# Designing a minibinder for a putative pre-16S rRNA nuclease

The binder covers a surface made of a short strand, nearby loops and parts of several helices on a putative pre-16S rRNA nuclease from Alphaproteobacteria. It is an 81-residue minibinder that meets this surface with its first two helices. All structures and binding effects here are computed estimates that experiments would need to confirm.

Target sequence: MPDKPQQDVASFLALSPEGPLLGIDPGTKRIGIAASDASRMIASPVGVLVRRRWREDLVHLQSLVDTRGVTGIVLGFPVNMDGSEGPRARSAWQTGINLQTGLGLPVLMWDERLSTFEAEEIIAGNESRGRHGKHWIDAVAASVILRDALAAIDRIEGPTGPA

Starting binder: SKRMRRKAEALIEDVKQLLAEAADNEDDPEEKLAMLKVAYDQFKSIASKFDASDVDEDMQKELKEIEEEFESLIEEAEKEQ

Predicted starting complex, target first:
């Protein structure tokens, strides 16, 4: 197991060739969570975890991993538009290390500049926009991150693909 | 193609599981609606890439039934809010 998260899709796939993925949008107070189907075609929001002590957060994430049979993690990597890494990006990188160590799963750091980020528009399209709608924005954001990573994974296989 | 046919079979199987789990979720209509809308948009996008050589008549019927179930569950979730 490498001691750092992966930033390259091909390197990540070598460590996690198949199975459901977990998508994570790392916030300061809340973690948005999404998951994929076993064939890695659809990314769906799963929930929002209010951050507590890391050990408690890890127990919750481990339960999701176990229940869903997760084999890898896609973690949002919020670099600045110019490519520089600010405090949010450094915090996300450390979270990636902690997830890899704590869950024993490979982590793909997903550069958020590569994503079409539409979480607020998805929530706005939901006519039930009360306080619950805003609560779920982090989970929807995680699903957008995961969706775009799944598209990149699919492109790696190319037109001929495996049999 | 064989790859596209396998993707269609996987999509059908995995989405049926997703819809069954969504149908059993009665705790939070907002959560259910967000999940269904996000999944449905992706389903439509992926399914639109299959042509007649990729899917047989039975699979076309299953894809149509999935589309109808998405719309039914979304409509139901919207009424519960």
């Amino acid at each position: 197991m490498p001691d750092k998260p992966q930033q390259d899709v091909a390197s990540f796939l070598a460590l996690s060739p198949e199975g459901p993925l977990l998508g994570i949008d790392p916030g300061t107070k809340r973690i948005g969570i999404a998951a994929s189907d076993a064939s890695r075609m659809i990314a769906s929001p799963v929930g929002v975890l209010v951050r507590r002590r890391w050990r408690e957060d890890l127990v919750h994430l481990q339960s999701l991993v176990d229940t869903r049979g997760v084999t890898g993690i896609v973690l949002g990597f919020p670099v600045n538009m110019d490519g520089s890494e600010g405090p949010r990006a450094r915090s996300a990188w450390q979270t990636g290390i902690n997830l890899q160590t704590g869950l024993g799963l490979p982590v793909l750091m997903w550069d958020e500049r590569l994503s079409t980020f539409e979480a607020e528009e998805i929530i706005a399209g939901n006519e039930s926009r009360g306080r619950h709608g805003k609560h779920w924005i982090d989970a929807v954001a995680a699903s957008v991150i995961l969706r775009d990573a799944l598209a990149a994974i699919d492109r790696i296989e190319g037109p001929t693909g495996p049999a | 193609s064989k790859r596209m046919r396998r993707k269609a079979e996987a999509l059908i199987e995995d989405v049926k599981q997703l819809l069954a789990e969504a149908a059993d979720n009665e705790d939070d209509p907002e959560e259910k609606l967000a999940m269904l809308k996000v999944a449905y948009d992706q389903f439509k996008s992926i399914a639109s890439k299959f042509d007649a050589s990729d899917v047989d008549e039975d699979m076309q019927k299953e894809l149509k039934e999935i589309e109808e179930e998405f719309e039914s569950l979304i409509e139901e979730a919207e009424k519960e809010q």

Each mutant is built on, and compared with, the best design so far, called the template. Replacements are always in the binder.

1. How does F43K fare against the starting template? Prediction: Far worse. F43, in helix 2, only grazes target I42, and with lysine there no reliable binding pose emerges. So light a contact hardly explains this; perhaps the aromatic ring supports the binder's own core, where a charge would be costly.

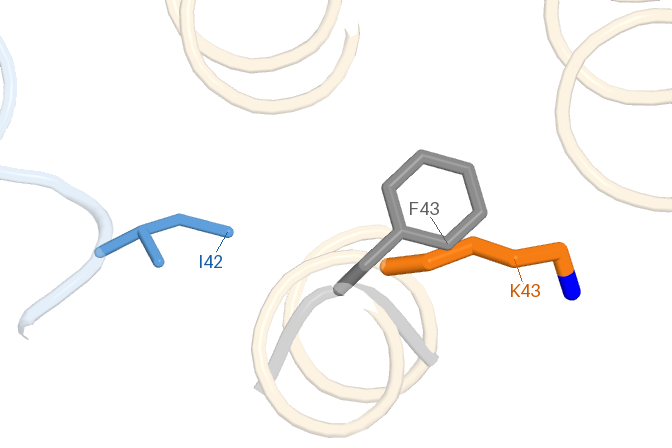
F43K laid onto the earlier design's pose near target I42, with the old side chain gray, the new one orange and target residues blue. Each close-up shows one of several predicted models, with close polar atoms joined by dashes; the description keeps to bonds found in a majority of the models.

2. Does I46P push affinity up or down? Prediction: Sharply down. I46, in helix 2, rests against target M41, whereas proline only brushes target M41 and I42. The binder shifts, making some new contacts, but its D14 loses a hydrogen bond to the backbone of target S39. Proline probably both distorts the helix and removes useful hydrophobic bulk.

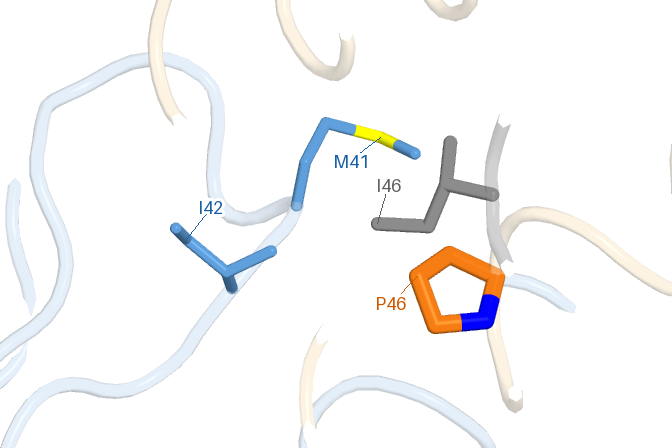
I46P with target M41 and I42.

3. Do K7R and L33I together compromise binding? Prediction: No, they strengthen it, and this mutant becomes the template. In helix 1, arginine keeps the lysine's packing against target M41 and its salt bridge to target D154. Position 33, in helix 2, skims target N126 before and after. The unchanged contacts don't explain the gain, and neither replacement can take sole credit.

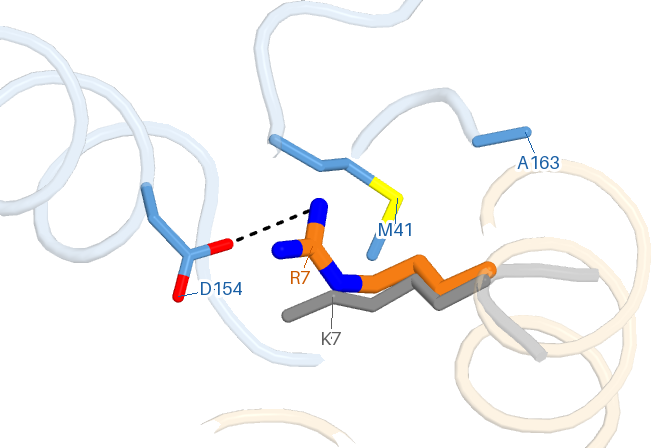
K7R with target M41, D154 and A163.

4. How does A34Y compare with the template? Prediction: It fares worse. The helix 2 alanine scarcely reaches target N126 and W136. Tyrosine packs against both, adds target I123 and G133, and hydrogen-bonds to N126. These extra contacts don't account for the decline, though fitting such a large ring may carry a cost.

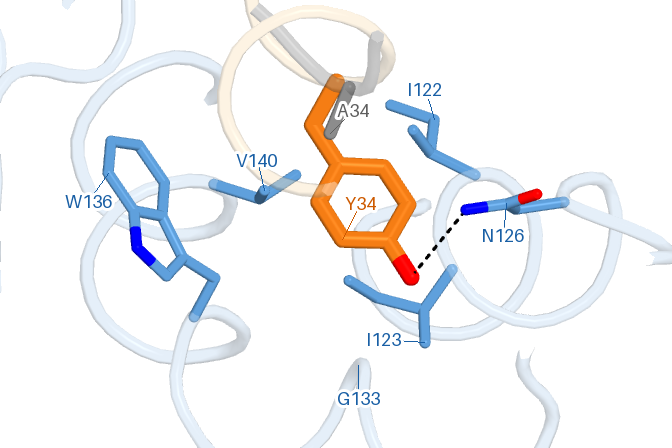
A34Y with target I122, I123, N126, G133, W136 and V140.

5. Which way do R3Y, M35K and V38I move affinity? Prediction: Up, and all three enter the template. In helix 1, Y3 trades the arginine's salt bridge with target D154 for a hydrogen bond and still lies against target G158 and P159. In helix 2, positions 35 and 38 both keep their contact with target P45, while K35 adds target W136 and I38 adds target I122 and V140. Fuller hydrophobic packing may help, but the individual contributions cannot be separated.

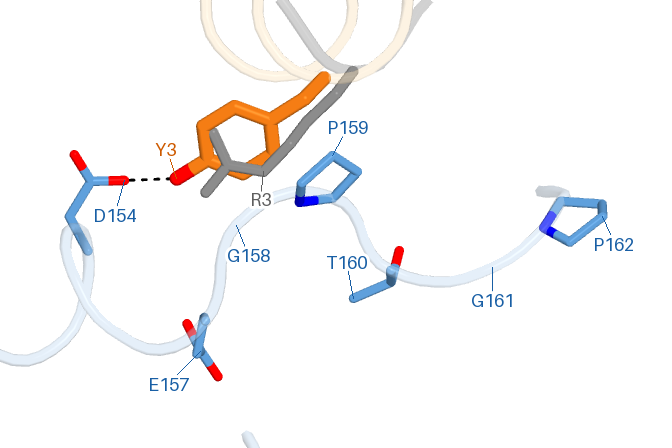
R3Y with target D154 and the stretch from E157 to P162.

6. Is binding impaired by R7L? Prediction: Yes, severely. Leucine still packs against target M41 but cannot form the arginine's salt bridge to target D154. This suggests that position 7 needs a positive tip as well as a nonpolar stem.

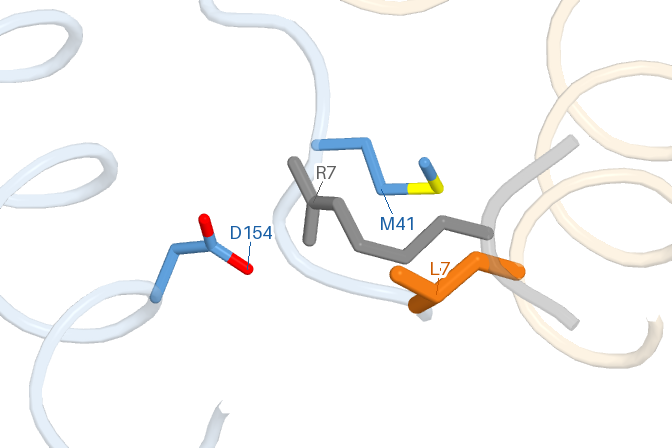
R7L with target M41 and D154.

7. How does the D14T mutant fare? Prediction: Better, so it becomes the template. D14, in helix 1, hydrogen-bonds to target S39 but sits close to another negative charge, target D37. Threonine gives up the S39 bonds, hydrogen-bonds to D37 instead and packs against target M41 and I42. Binder A10 also gains contact with M41, while binder L11 loses I42. Replacing charge repulsion with a hydrogen bond is a likely source of the gain.

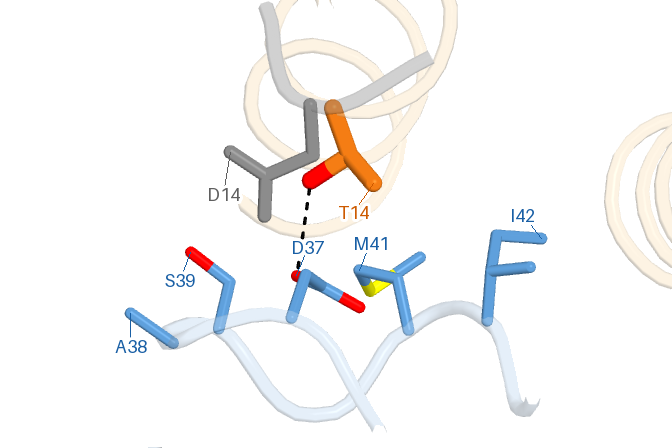
D14T with target D37, A38, S39, M41 and I42.

8. Do K2N, R7L and E31R raise or lower affinity? Prediction: They lower it. Position 2, in helix 1, has no lasting target contact in either form, and position 31, in helix 2, stays against target W136. L7 again loses the salt bridge to target D154, making it the likeliest cause given its earlier effect alone.

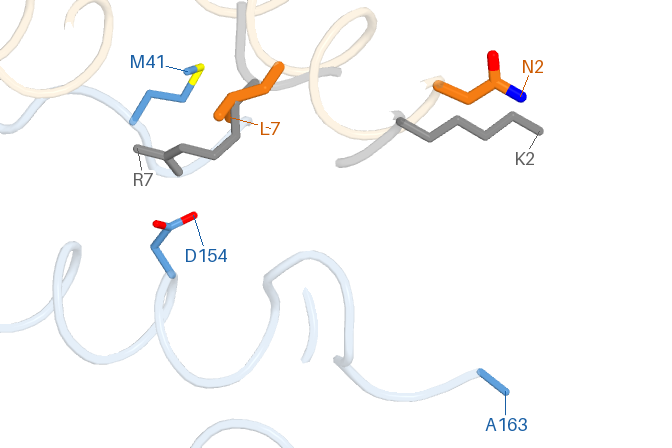
R7L and K2N with target M41, D154 and A163.

9. Does R6D compromise binding? Prediction: No, binding is about the same, and the template stays. Neither side chain at this helix 1 position holds a steady contact with the target, which probably explains why reversing the charge matters so little.

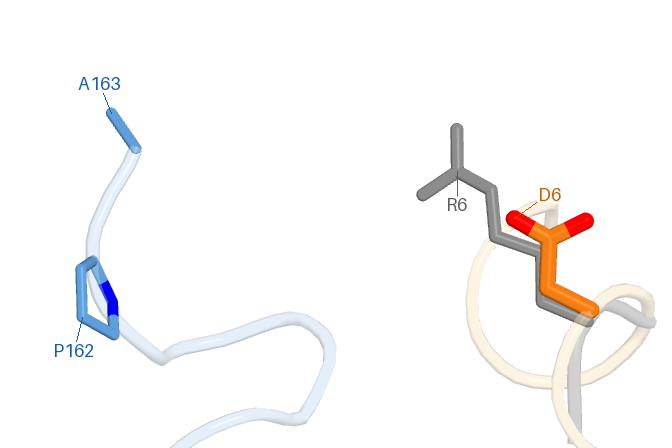
R6D with target P162 and A163.

10. How does R7V measure up to the template? Prediction: Far worse. The short valine only just reaches target M41 and loses both the packing and the salt bridge with target D154. Binder Y3 also loses contact with target E157. As with leucine, a purely nonpolar side chain seems a poor substitute for arginine.

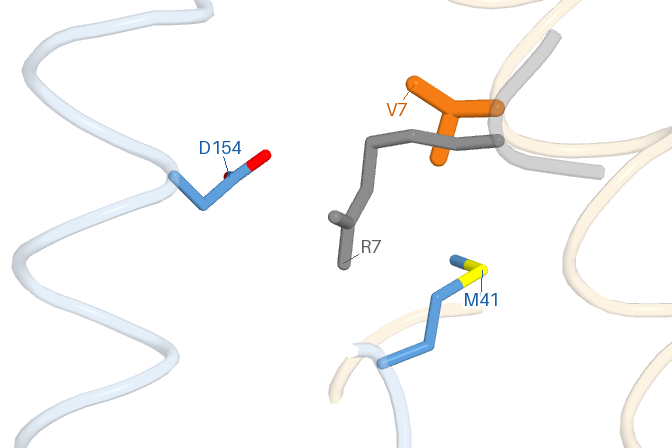
R7V with target M41 and D154.

11. Do I33P and I46V push affinity up or down? Prediction: Down. P33 sits more closely against target N126 than isoleucine does, while V46 nearly loses touch with target M41. New contacts elsewhere, including binder D28 with target G130 and R131, do not make up the difference. A helix disturbed by proline, thinner packing on M41, or both could be responsible.

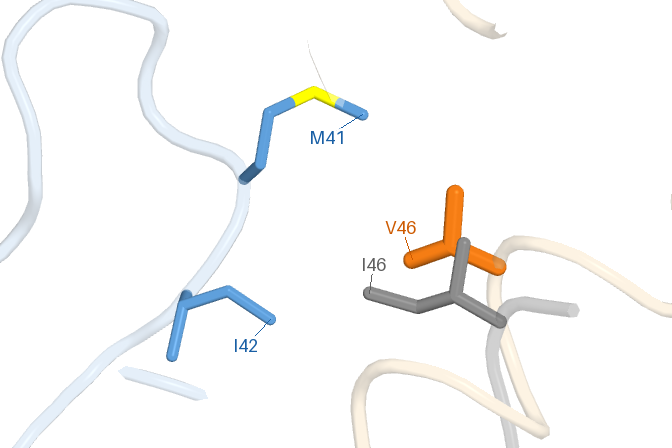
I46V with target M41 and I42.

12. Does binding suffer with E31K? Prediction: No, it is essentially unchanged, and the template is kept. Glutamate and lysine both lie against target W136. The contact probably relies on the carbon stem they share, with little regard for the charge at the tip.

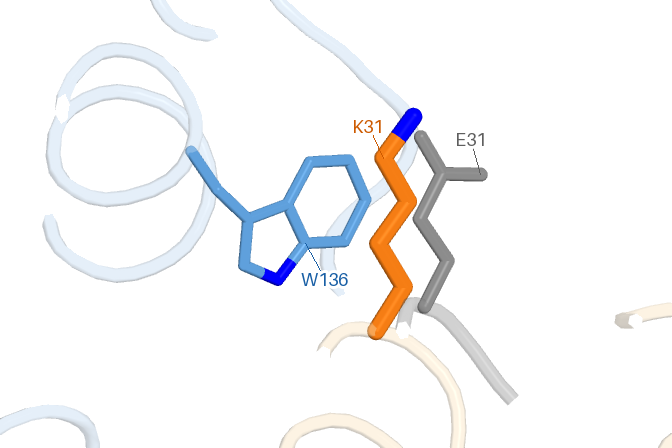
E31K with target W136.

13. How do K2E and L11Y fare together? Prediction: Far worse. Position 2 still has no stable target contact. In helix 1, L11 packs against target M41, and tyrosine adds target I42, but the binder shifts. Its T14 loses the hydrogen bond to target D37, and its I46 leaves M41. The bulky ring may force this rearrangement, although it is not tested alone.

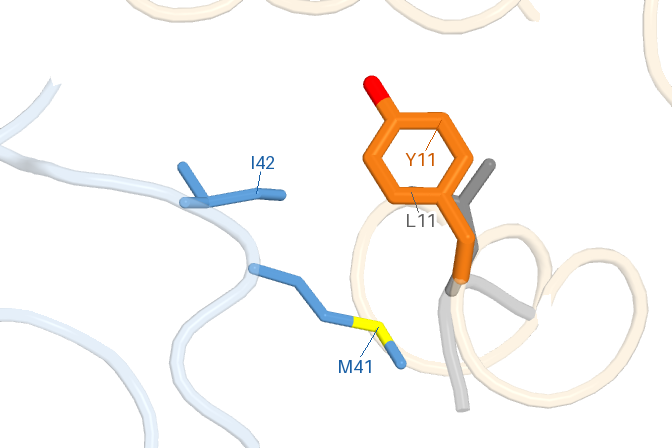
L11Y with target M41 and I42.

14. Which way do E30S, K37S and Q81N take affinity? Prediction: Neither, it seems, so the template stands. In helix 2, S30 removes a negative charge near target E127 and contacts target R131, while S37 gives up the lysine's packing on target N126 and grazes target R129. At the binder's tail, previously without a steady contact, N81 hydrogen-bonds to target R131. These changes may be minor, or they may cancel.

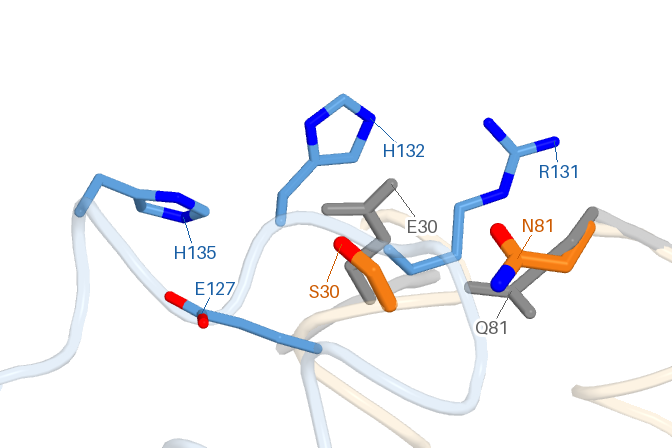
E30S and Q81N with target E127, R131, H132 and H135.

15. Does I38Q compromise binding? Prediction: Yes, it weakens it. Isoleucine nestles against target P45, I122 and V140. Glutamine keeps P45 and hydrogen-bonds to target S143, but loses I122 and V140. On this nonpolar patch, the new bond apparently cannot repay the lost packing.

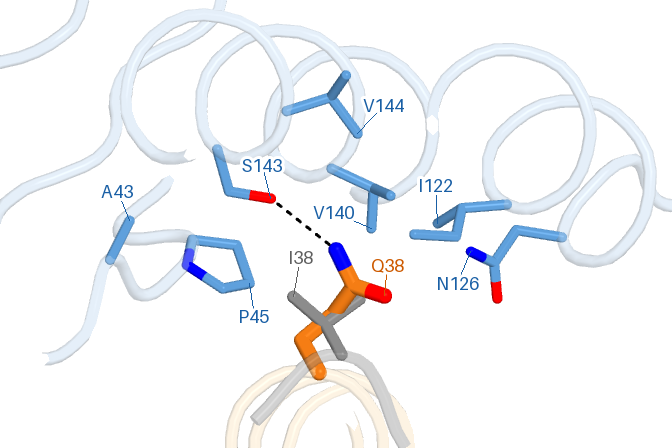
I38Q with target A43, P45, I122, N126, V140, S143 and V144.

16. How does the mutant carrying E30D and K35L fare? Prediction: About equally, leaving the template in place. D30 contacts target R129 and loses the glutamate's closeness to target E127. L35 packs against target P45 and W136 just as lysine does, suggesting that carbon bulk matters more than charge there.

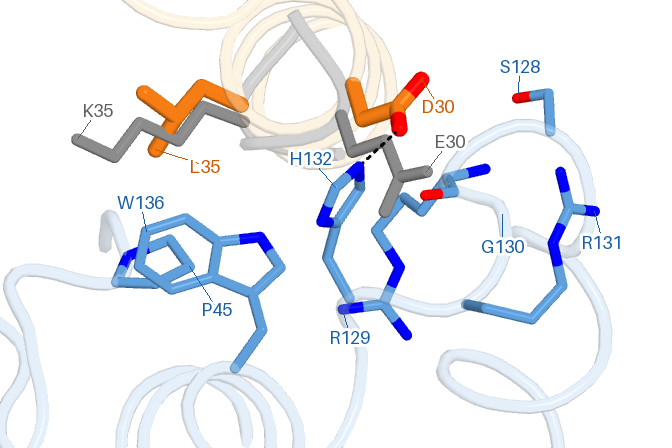
E30D and K35L with target P45, S128 through H132, and W136.

17. Do R7Y and Q42D send affinity up or down? Prediction: Far down, with no dependable pose to inspect. In the template, R7 engages target M41 and D154. Binder Q42, in helix 2, packs against target I42, A43 and R147 and hydrogen-bonds to the A43 backbone. Tyrosine cannot form the salt bridge, and aspartate is shorter than glutamine and lacks its hydrogen-bond donor. Either replacement could be damaging.

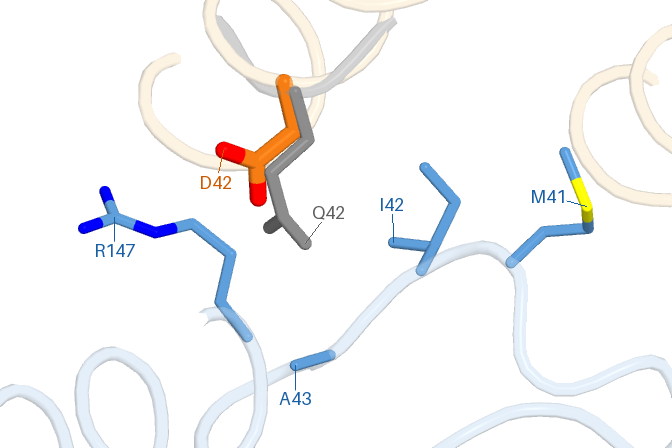
Q42D laid onto the earlier design's pose, with target M41, I42, A43 and R147.

The best design is the template from mutant 7, carrying R3Y, K7R, D14T, L33I, M35K and V38I. It is predicted to bind far better than the start, and its interface is modelled with confidence.

Final binder: SKYMRRRAEALIETVKQLLAEAADNEDDPEEKIAKLKIAYDQFKSIASKFDASDVDEDMQKELKEIEEEFESLIEEAEKEQ

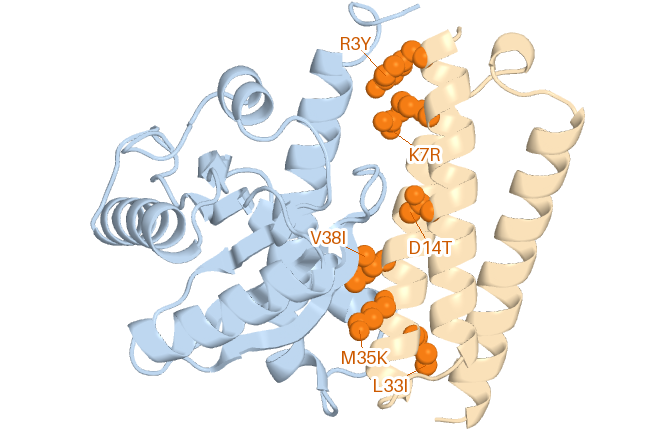
The final complex, with the target pale blue, the binder pale orange and side chains that differ from the start shown as orange spheres.

## What this target wants

The predictions favor hydrophobic cover for target M41 and I42, with matching polar groups alongside. In binder helix 1, that means a long, positive side chain at position 7 to reach target D154, and a small, neutral hydrogen-bonding residue such as threonine at position 14, beside target D37. Leucine at 11 adds packing, and tyrosine at 3 offers D154 another partner, though its benefit is never isolated.

In helix 2, they favor isoleucine at 38 for target P45, I122 and V140, and isoleucine at 46 for target M41. F43 is worth keeping, as is Q42, which bonds to the target strand but is never changed alone. Positions 31 and 35 appear to accept different long side chains against target W136, and position 6 tolerates either charge.

The predictions argue against losing the positive charge at 7, placing an acid at 14, putting glutamine at 38 or lysine at 43, and introducing proline into helix 2. Large rings at 34, and probably at 11, are also best avoided, even though they add contacts.